Tuning a minibinder against a Nitrincola pterin dehydratase

A protein surface that mixes nonpolar side chains with charged groups and exposed backbone poses an awkward chemical problem: a binder has to cover the greasy parts without stranding polar atoms away from water. The site here is such a surface, formed by helices and loops of the putative pterin-4-alpha-carbinolamine dehydratase from Nitrincola.

Target sequence: MDKQECNFCRADAPRLNAEQIQQELTVLPGWQLLNEQGEEKLSRQFSFKDFASALAFTNQIGAFAESIGHHPDLLTRWGSVTVTWYTHKIGGVQQGDFLCAIETELLFSRQNTG

Starting minibinder, 88 residues: GESEEERRKRELEERITKAMEKLSARAKAYGQPDLEEMFDLVLQAPKIGEELFEFMLSENADKLTEEQVKELREDMKEIVEIAKELLQ

Computed backbone of the complex, before any changes:
């Protein structure tokens, strides 16, 4: 697993522009940039067999969000969870949101490979 | 019994467990949430885990003093260094 030098270790990490977002998205297949009410957001829908497994994943993402003090929008439906990361105070996405997407992928992989 | 490599690994595991307990206690004292998911990430990918921890600190900076942030950062740095040695 390659370790990448991280620009988001700075306390004042800036809002990413379109070029930076597209670069980060190359390592996150399945994620897309949305614009909701003028705010850019990083989003992916995950599929599950039923509502119970979707809800379990929702709770796991929630526990992660609590541990870091940064929270996504979560939409749980029968058979799916849509996870949307963004930084409200800057009206868009920063490197921390991409890190959260990476962890979301790791949590999904551990919970549903098998 | 125990080989030198097995003893080294056991001692590192004891050190990181104690370091994680220290950081958990301090984080709880400062009103921060449970760090178990963060520790799991640090053990698997220390550099990425440290970066997420820094992001967490920045998101909670208005709830912590500069000294509290410095202490939490130092605690995590110790954990990261031990985790890197465990992965060798």
């Amino acid at each position: 697993m390659d370790k990448q030098e991280c620009n988001f270790c700075r306390a004042d990490a800036p809002r990413l522009n379109a070029e930076q977002i597209q670069q980060e998205l190359t390592v996150l297949p399945g994620w897309q940039l949305l614009n909701e009410q003028g705010e850019e957001k990083l989003s992916r829908q995950f599929s599950f067999k039923d509502f119970a497994s979707a809800l379990a994943f929702t709770n796991q993402i929630g526990a992660f969000a609590e541990s870091i003090g940064h929270h996504p929008d979560l939409l749980t439906r029968w058979g799916s969870v849509t996870v949307t990361w963004y930084t409200h105070k800057i009206g868009g996405v920063q490197q921390g949101d991409f890190l959260c997407a990476i962890e979301t992928e790791l949590l999904f992989s551990r919970q549903n490979t098998g | 019994g125990e080989s030198e490599e097995e003893r080294r690994k056991r001692e590192l595991e004891e050190r990181i467990t104690k370091a994680m307990e220290k950081l958990s206690a301090r984080a709880k004292a400062y009103g921060q949430p449970d760090l178990e998911e963060m520790f799991d990430l640090v053990l698997q990918a220390p550099k990425i885990g440290e970066e997420l921890f820094e992001f967490m600190l920045s998101e909670n900076a208005d709830k912590l003093t500069e000294e509290q942030v410095k202490e939490l950062r130092e605690d995590m740095k110790e954990i990261v260094e031990i985790a890197k040695e465990l992965l060798q």

All structures and effects on binding here are computed, not measured, and reflect how a prediction rates the interface. Each trial mutates the current lead, meaning the best design so far, and is compared with it.

1. Glu51→Lys/Met56→Ile changes two residues in the binder's helix 3. Glu51 only grazes target Glu5, Cys6, Phe8 and Leu99, while Met56 rests against target Ile68. The predicted consequence for complex formation is a loss, so the starting design remains the current lead. The variant cannot be placed on the target with confidence, which leaves no contacts to interpret. Either the charge reversal or the stiffer, branched isoleucine could be responsible.

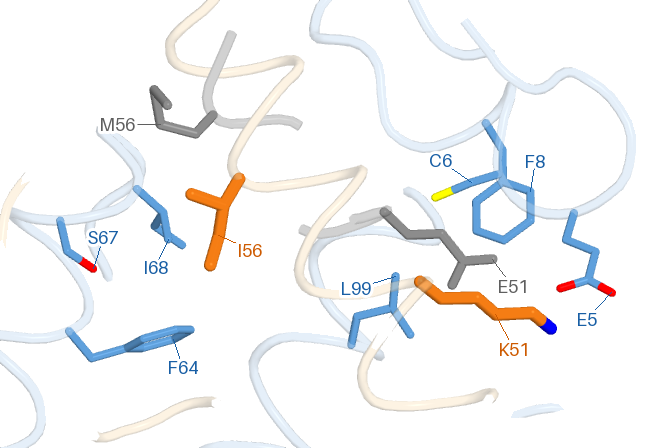
Glu51→Lys/Met56→Ile near target Glu5, Phe8, Ile68 and Leu99, with old side chains gray, new ones orange and target residues blue. Only one of the repeated predictions is pictured each time, with dashes for its possible hydrogen bonds; the description keeps to bonds found in a majority of the models.

2. Pro33→His/Glu59→Asn replaces a loop proline lying against target Glu66 and Ser67, and a helix 3 glutamate that hydrogen-bonds to target His70 and forms a salt bridge with target Lys89. The pair is predicted to leave the binder holding the target more tightly, and both mutations are carried forward. His33 keeps the proline's neighbours, while Asn59 hydrogen-bonds to the backbone of target Ile68 and sits against Gly69. A short neutral amide may suit this stretch of backbone, though neither mutation is tested alone.

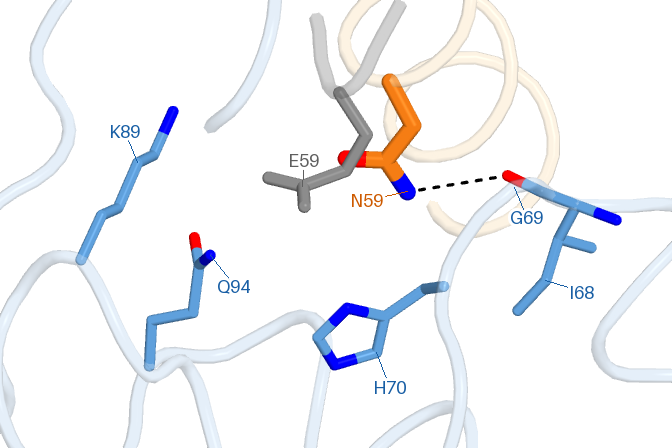
Glu59→Asn beside target Ile68, Gly69, His70 and Lys89.

3. Phe55→Trp/Asn60→Thr alters helix 3, where Phe55 lies among target Phe8, His70, Gly96 and Cys100, and Asn60 brushes target Ser67, Ile68 and Gly69. Modelled affinity is greatly diminished relative to the current lead. No reliable bound arrangement emerges. The larger indole may not fit where the phenyl ring sits, but the threonine could also contribute.

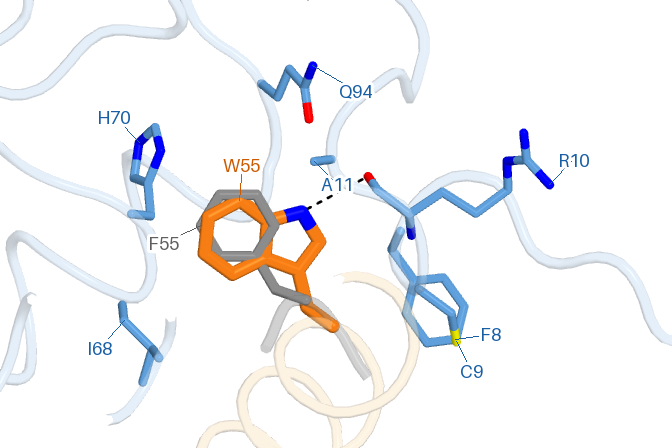
Phe55→Trp among target Phe8, Cys9, Arg10 and His70.

4. Ala45→Met lengthens a binder loop residue that has no consistent contact with the target. Adding it is expected to make binding tighter, and it joins the current lead. Met45 itself only grazes target Ile102, but binder Leu41 now settles against target Leu106. The benefit may therefore be indirect, with the longer nonpolar side chain helping to seat the neighbouring part of helix 2.

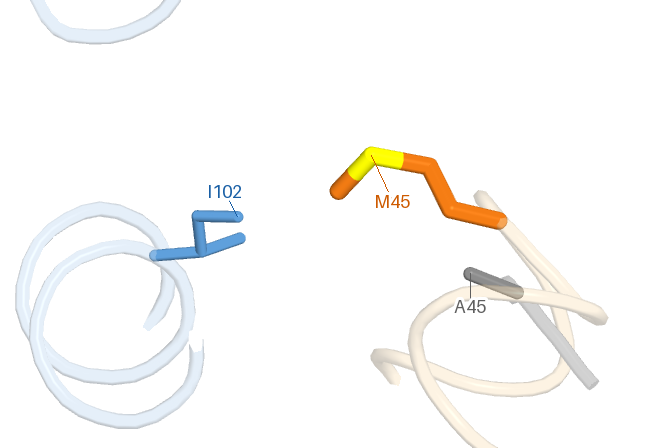
Ala45→Met with target Ile102.

5. Asp34→Ile puts a branched hydrocarbon in place of a loop carboxylate that lightly touches target Ser67. Predicted binding improves over the current lead, and the mutation is kept. Ile34 makes the same faint contact, but its neighbours shift. Binder His33 trades its packing against target Glu66 and Ser67 for a backbone hydrogen bond to Ser67, and binder Leu35 gains contact with target Ala63 and Phe64. A more favorable loop shape is the likely explanation.

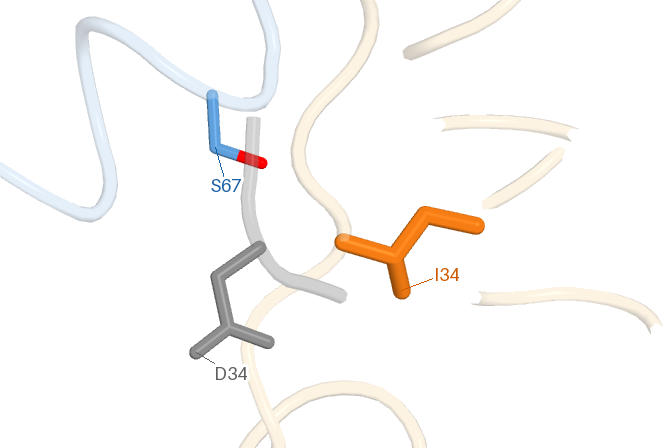
Asp34→Ile with target Ser67.

6. Glu36→Asp shortens a helix 2 side chain that just reaches target Arg110. Computed affinity comes out about flat, so the current lead keeps Glu36. Asp36 has no persistent target contact. The charge is conserved and the original contact is marginal, which probably explains why removing one methylene matters so little.

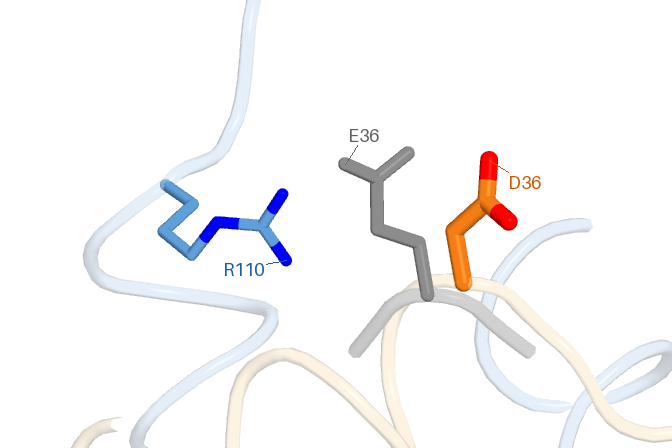
Glu36→Asp with target Arg110.

7. Asn59→Thr changes the helix 3 residue that bonds to the backbone of target Ile68 and leans on Gly69. For complex formation, the prediction is a loss. Thr59 preserves the hydrogen bond but gives up Gly69, and binder Asn60 loses its bond to the backbone of target Ser67. Binder Leu52 and Phe55 pick up contact with target Ile68, apparently without compensating. Asparagine's shape seems to matter along with its ability to hydrogen-bond.

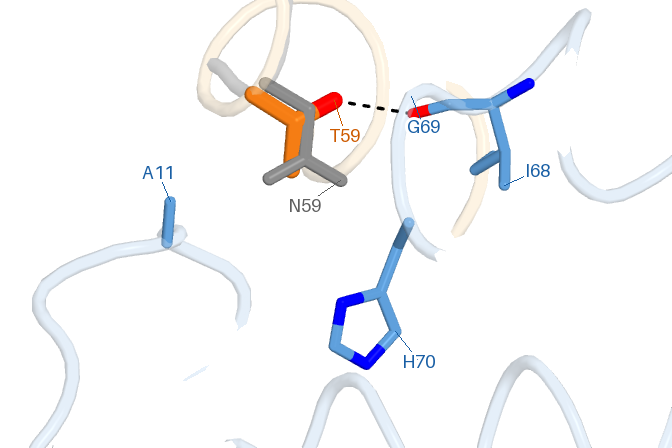
Asn59→Thr near target Ala11, Ile68, Gly69 and His70.

8. Glu37→Arg reverses the charge of a helix 2 residue that lies against target Leu107 and Arg110 and forms a salt bridge with the latter. It is predicted to leave the binder attached far less tightly. Arg37 retains only the Leu107 contact. Binder Leu35 also comes away from target Phe64, and binder Asn60 loses its bond to target Ser67. Replacing an ion pair with two nearby positive charges plausibly unsettles the wider interface.

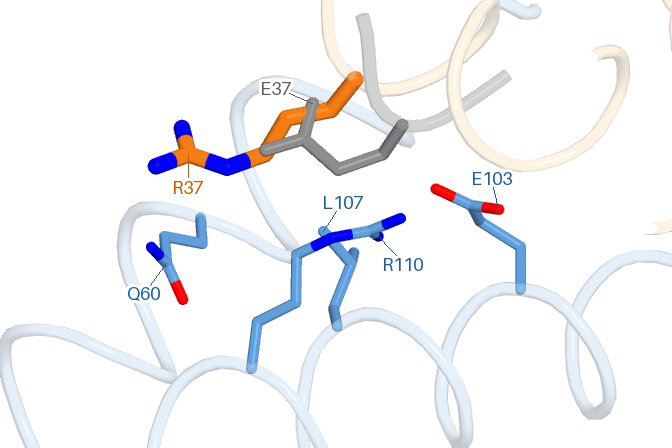
Glu37→Arg near target Glu103, Leu107 and Arg110.

9. Leu35→Val/Phe55→Lys changes two nonpolar binder residues. Leu35, in a loop, covers target Ala63, Phe64 and Ser67. Phe55 now contacts target Cys9, Arg10, Ala11, His70, Gly96 and Cys100, with a hydrogen bond between its backbone and that of Cys9. Predicted affinity falls far below that of the current lead, and the complex has no dependable geometry. Burying a lysine's charge in place of an aromatic ring is probably costly, although the shorter valine may share the blame.

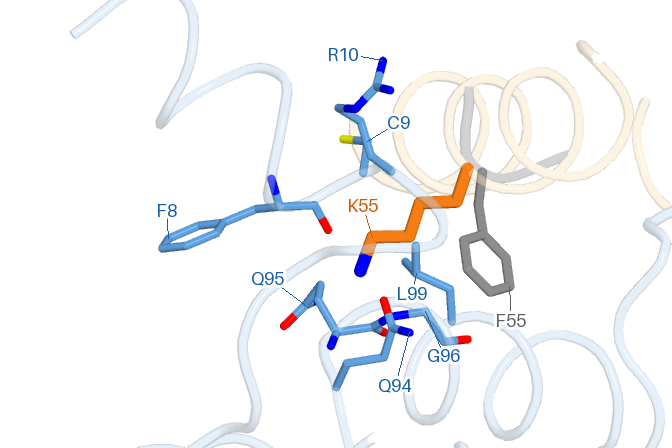
Phe55→Lys, overlaid on the current lead's pose, near target Cys9, Arg10, Gln94 and Gly96.

10. Asp40→Gly removes a helix 2 side chain that rests on target Arg110 and forms a salt bridge with it. This mutation is expected to make binding weaker. Gly40 hardly reaches the arginine. Farther away, binder Phe55 loses its bond to target Cys9 and its contact with Ala11, and binder Asn60 releases target Ser67, though binder Leu52 gains target Ile68. The missing ion pair is the simplest explanation, and glycine may also loosen the helix.

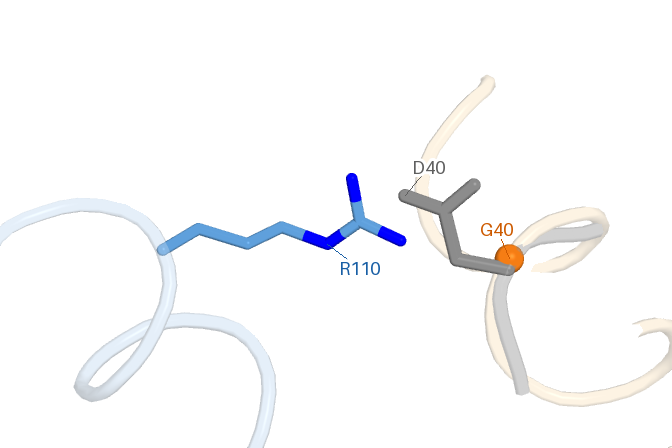
Asp40→Gly with target Arg110.

11. Leu35→Phe/Asn59→Met enlarges the loop residue over target Ala63, Phe64 and Ser67, and replaces the amide that meets target Ile68 and Gly69. Modelled binding deteriorates against the current lead. Phe35 contacts target Ala63, Phe64 and Leu107 and makes a backbone hydrogen bond to Ser67. Met59 lies against target Ala11, Gly69 and His70 but lacks the bond to Ile68. Binder Asn60 switches from the backbone of target Ser67 to that of Ile68, and binder Phe55 loses its bond to target Cys9 and its contact with Ala11. The extra bulk may displace better interactions than it creates, though the two effects cannot be separated.

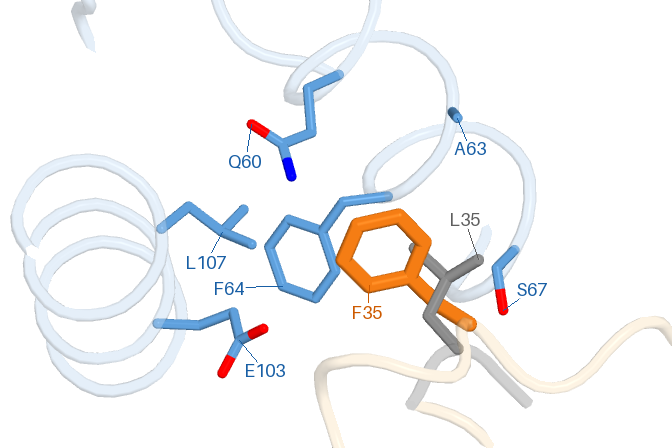
Leu35→Phe among target Ala63, Phe64, Ser67 and Leu107.

12. Glu37→Trp places a large aromatic group where the binder's glutamate meets target Leu107 and pairs with Arg110. Computed affinity goes down. Trp37 lies instead against target Phe64, Ser67, Ile68 and Glu103, hydrogen-bonding to Ser67, and binder Ile48 gains target Leu99. However, the salt bridge is gone, as are the links from binder His33, Leu35 and Leu41 to target Ser67, Phe64 and Leu106, respectively. Taken with the arginine variant, this suggests that an acid at position 37 is worth more than added nonpolar surface.

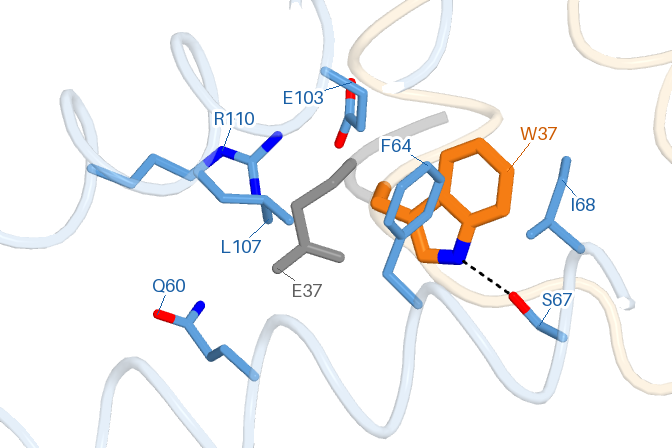
Glu37→Trp with target Phe64, Ser67, Ile68, Glu103, Leu107 and Arg110.

13. Leu41→Ile swaps one isomer for another at the helix 2 position touching target Leu106. The modelled effect on complex formation is a loss. Ile41 still touches Leu106, and the only contact to disappear is between binder Phe55 and target Ala11. The contacts do not really explain this result, although branching closer to the backbone could subtly alter how the helix sits.

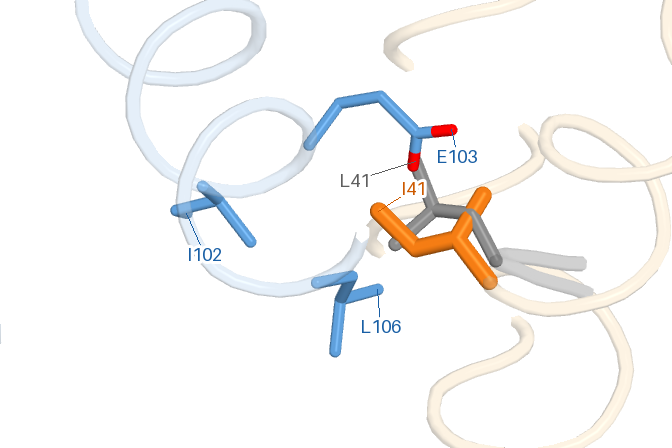
Leu41→Ile beside target Ile102, Glu103 and Leu106.

14. Phe55→Val puts a small nonpolar side chain in place of the ring held between target Cys9, Arg10, Ala11, His70, Gly96 and Cys100. By prediction, it leaves the binder gripping much less tightly. No trustworthy placement on the target is found. Because this is a single mutation, the effect belongs to position 55. Hydrophobicity alone appears insufficient, probably because valine cannot span the space that the ring fills.

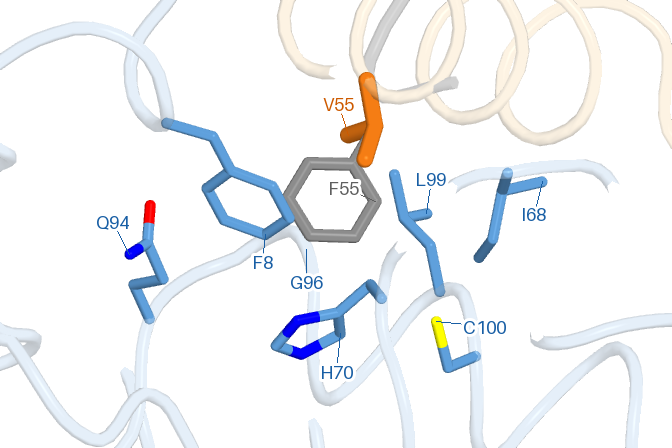
Phe55→Val among target Phe8, His70, Gly96 and Cys100.

15. Leu35→Ser/Asp40→Ala shrinks both the loop leucine on target Ala63, Phe64 and Ser67 and the helix 2 aspartate paired with target Arg110. Expected affinity is sharply reduced from that of the current lead. Ser35 merely skims Phe64 and Ser67, and Ala40 scarcely meets Arg110. Binder His33 loses its bond to target Ser67, while binder Phe55 loses its bond to target Cys9 and its contact with Ala11. Giving up nonpolar packing and an ion pair together probably accounts for the size of the drop.

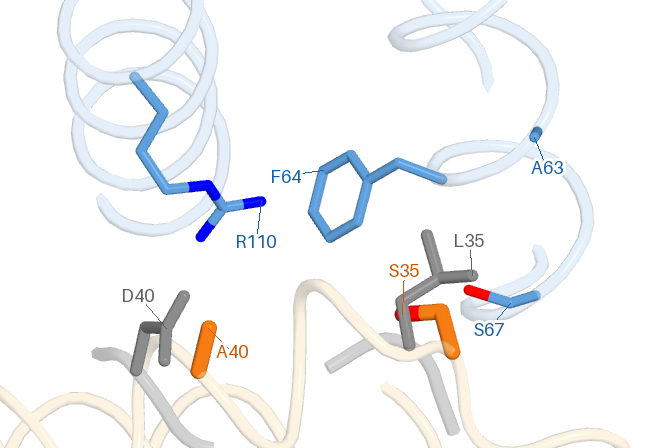
Leu35→Ser/Asp40→Ala with target Ala63, Phe64, Ser67 and Arg110.

16. Phe55→Tyr/Ser58→Ile adds a hydroxyl to the ring beside target Cys9, Arg10 and Ala11, and replaces a helix 3 serine that touches target Arg10 and Ala11 and bonds to the Ala11 backbone. Together they are expected to make binding far weaker. Tyr55 keeps target His70, Gly96 and Cys100 and adds Ile68, but leaves Cys9, Arg10 and Ala11. Ile58 touches only Arg10, and its side chain cannot hydrogen-bond. A poorer hold on the target's N-terminal segment is the likely cause, and either mutation could drive it.

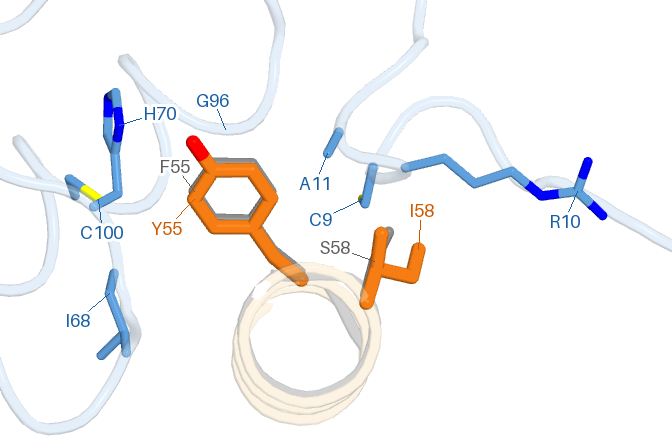
Phe55→Tyr/Ser58→Ile near target Cys9, Arg10, Ala11, Ile68 and His70.

17. Leu52→His introduces a polar ring where helix 3 presses against target Phe64, Leu99 and Glu103. Predicted binding deteriorates severely relative to the current lead. The variant's position on the target is too uncertain to read contacts from. A reasonable inference is that histidine fits this largely nonpolar patch poorly and would have to shed water without satisfying its ring nitrogens.

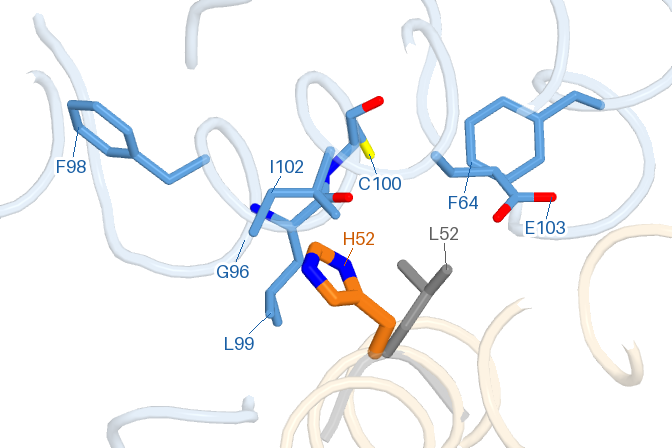
Leu52→His, overlaid on the current lead's pose, near target Phe64, Leu99 and Glu103.

The best design overall is the one from trial 5, carrying Pro33→His/Asp34→Ile/Ala45→Met/Glu59→Asn. It is predicted to bind far better than the starting design, and its interface is modelled with confidence.

Final sequence: GESEEERRKRELEERITKAMEKLSARAKAYGQHILEEMFDLVLQMPKIGEELFEFMLSNNADKLTEEQVKELREDMKEIVEIAKELLQ

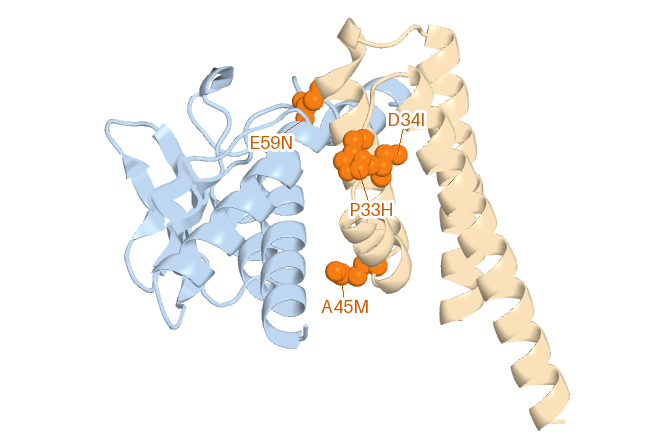
The whole final complex, with the target pale blue, the binder pale orange and the side chains that differ from the start as orange spheres.

For this target, the predictions favor a closely fitted nonpolar core on the binder's helix 3. That means phenylalanine at 55, between the target's N-terminal segment and its His70, Gly96 and Cys100, and leucine at 52, against target Phe64 and Leu99. Binder Ile48, Glu51 and Met56 extend this surface. Around it, small neutral polar side chains reach the target's backbone: binder Ser58, Asn59 and Asn60 bond to target Ala11, Ile68 and Ser67, respectively. Of those three positions, only 59 is tested alone, and there asparagine outranks threonine.

On helix 2, the predictions favor acids at 37 and 40 to pair with target Arg110, and leucine at 41 against target Leu106. In the binder's loops, Ile34 and Met45 seem to help indirectly, by seating Leu35 and Leu41. Leucine looks suitable at 35, over target Ala63 and Phe64, although every replacement there comes with a second mutation.

The changes to avoid, on these predictions, are shrinking the ring at 55, putting histidine at 52, and removing or reversing the negative charges paired with target Arg110. Larger or more polar residues at 55 also look risky, with evidence only from paired mutations. Extra bulk deserves caution wherever its new contacts come at the expense of existing salt bridges or backbone hydrogen bonds.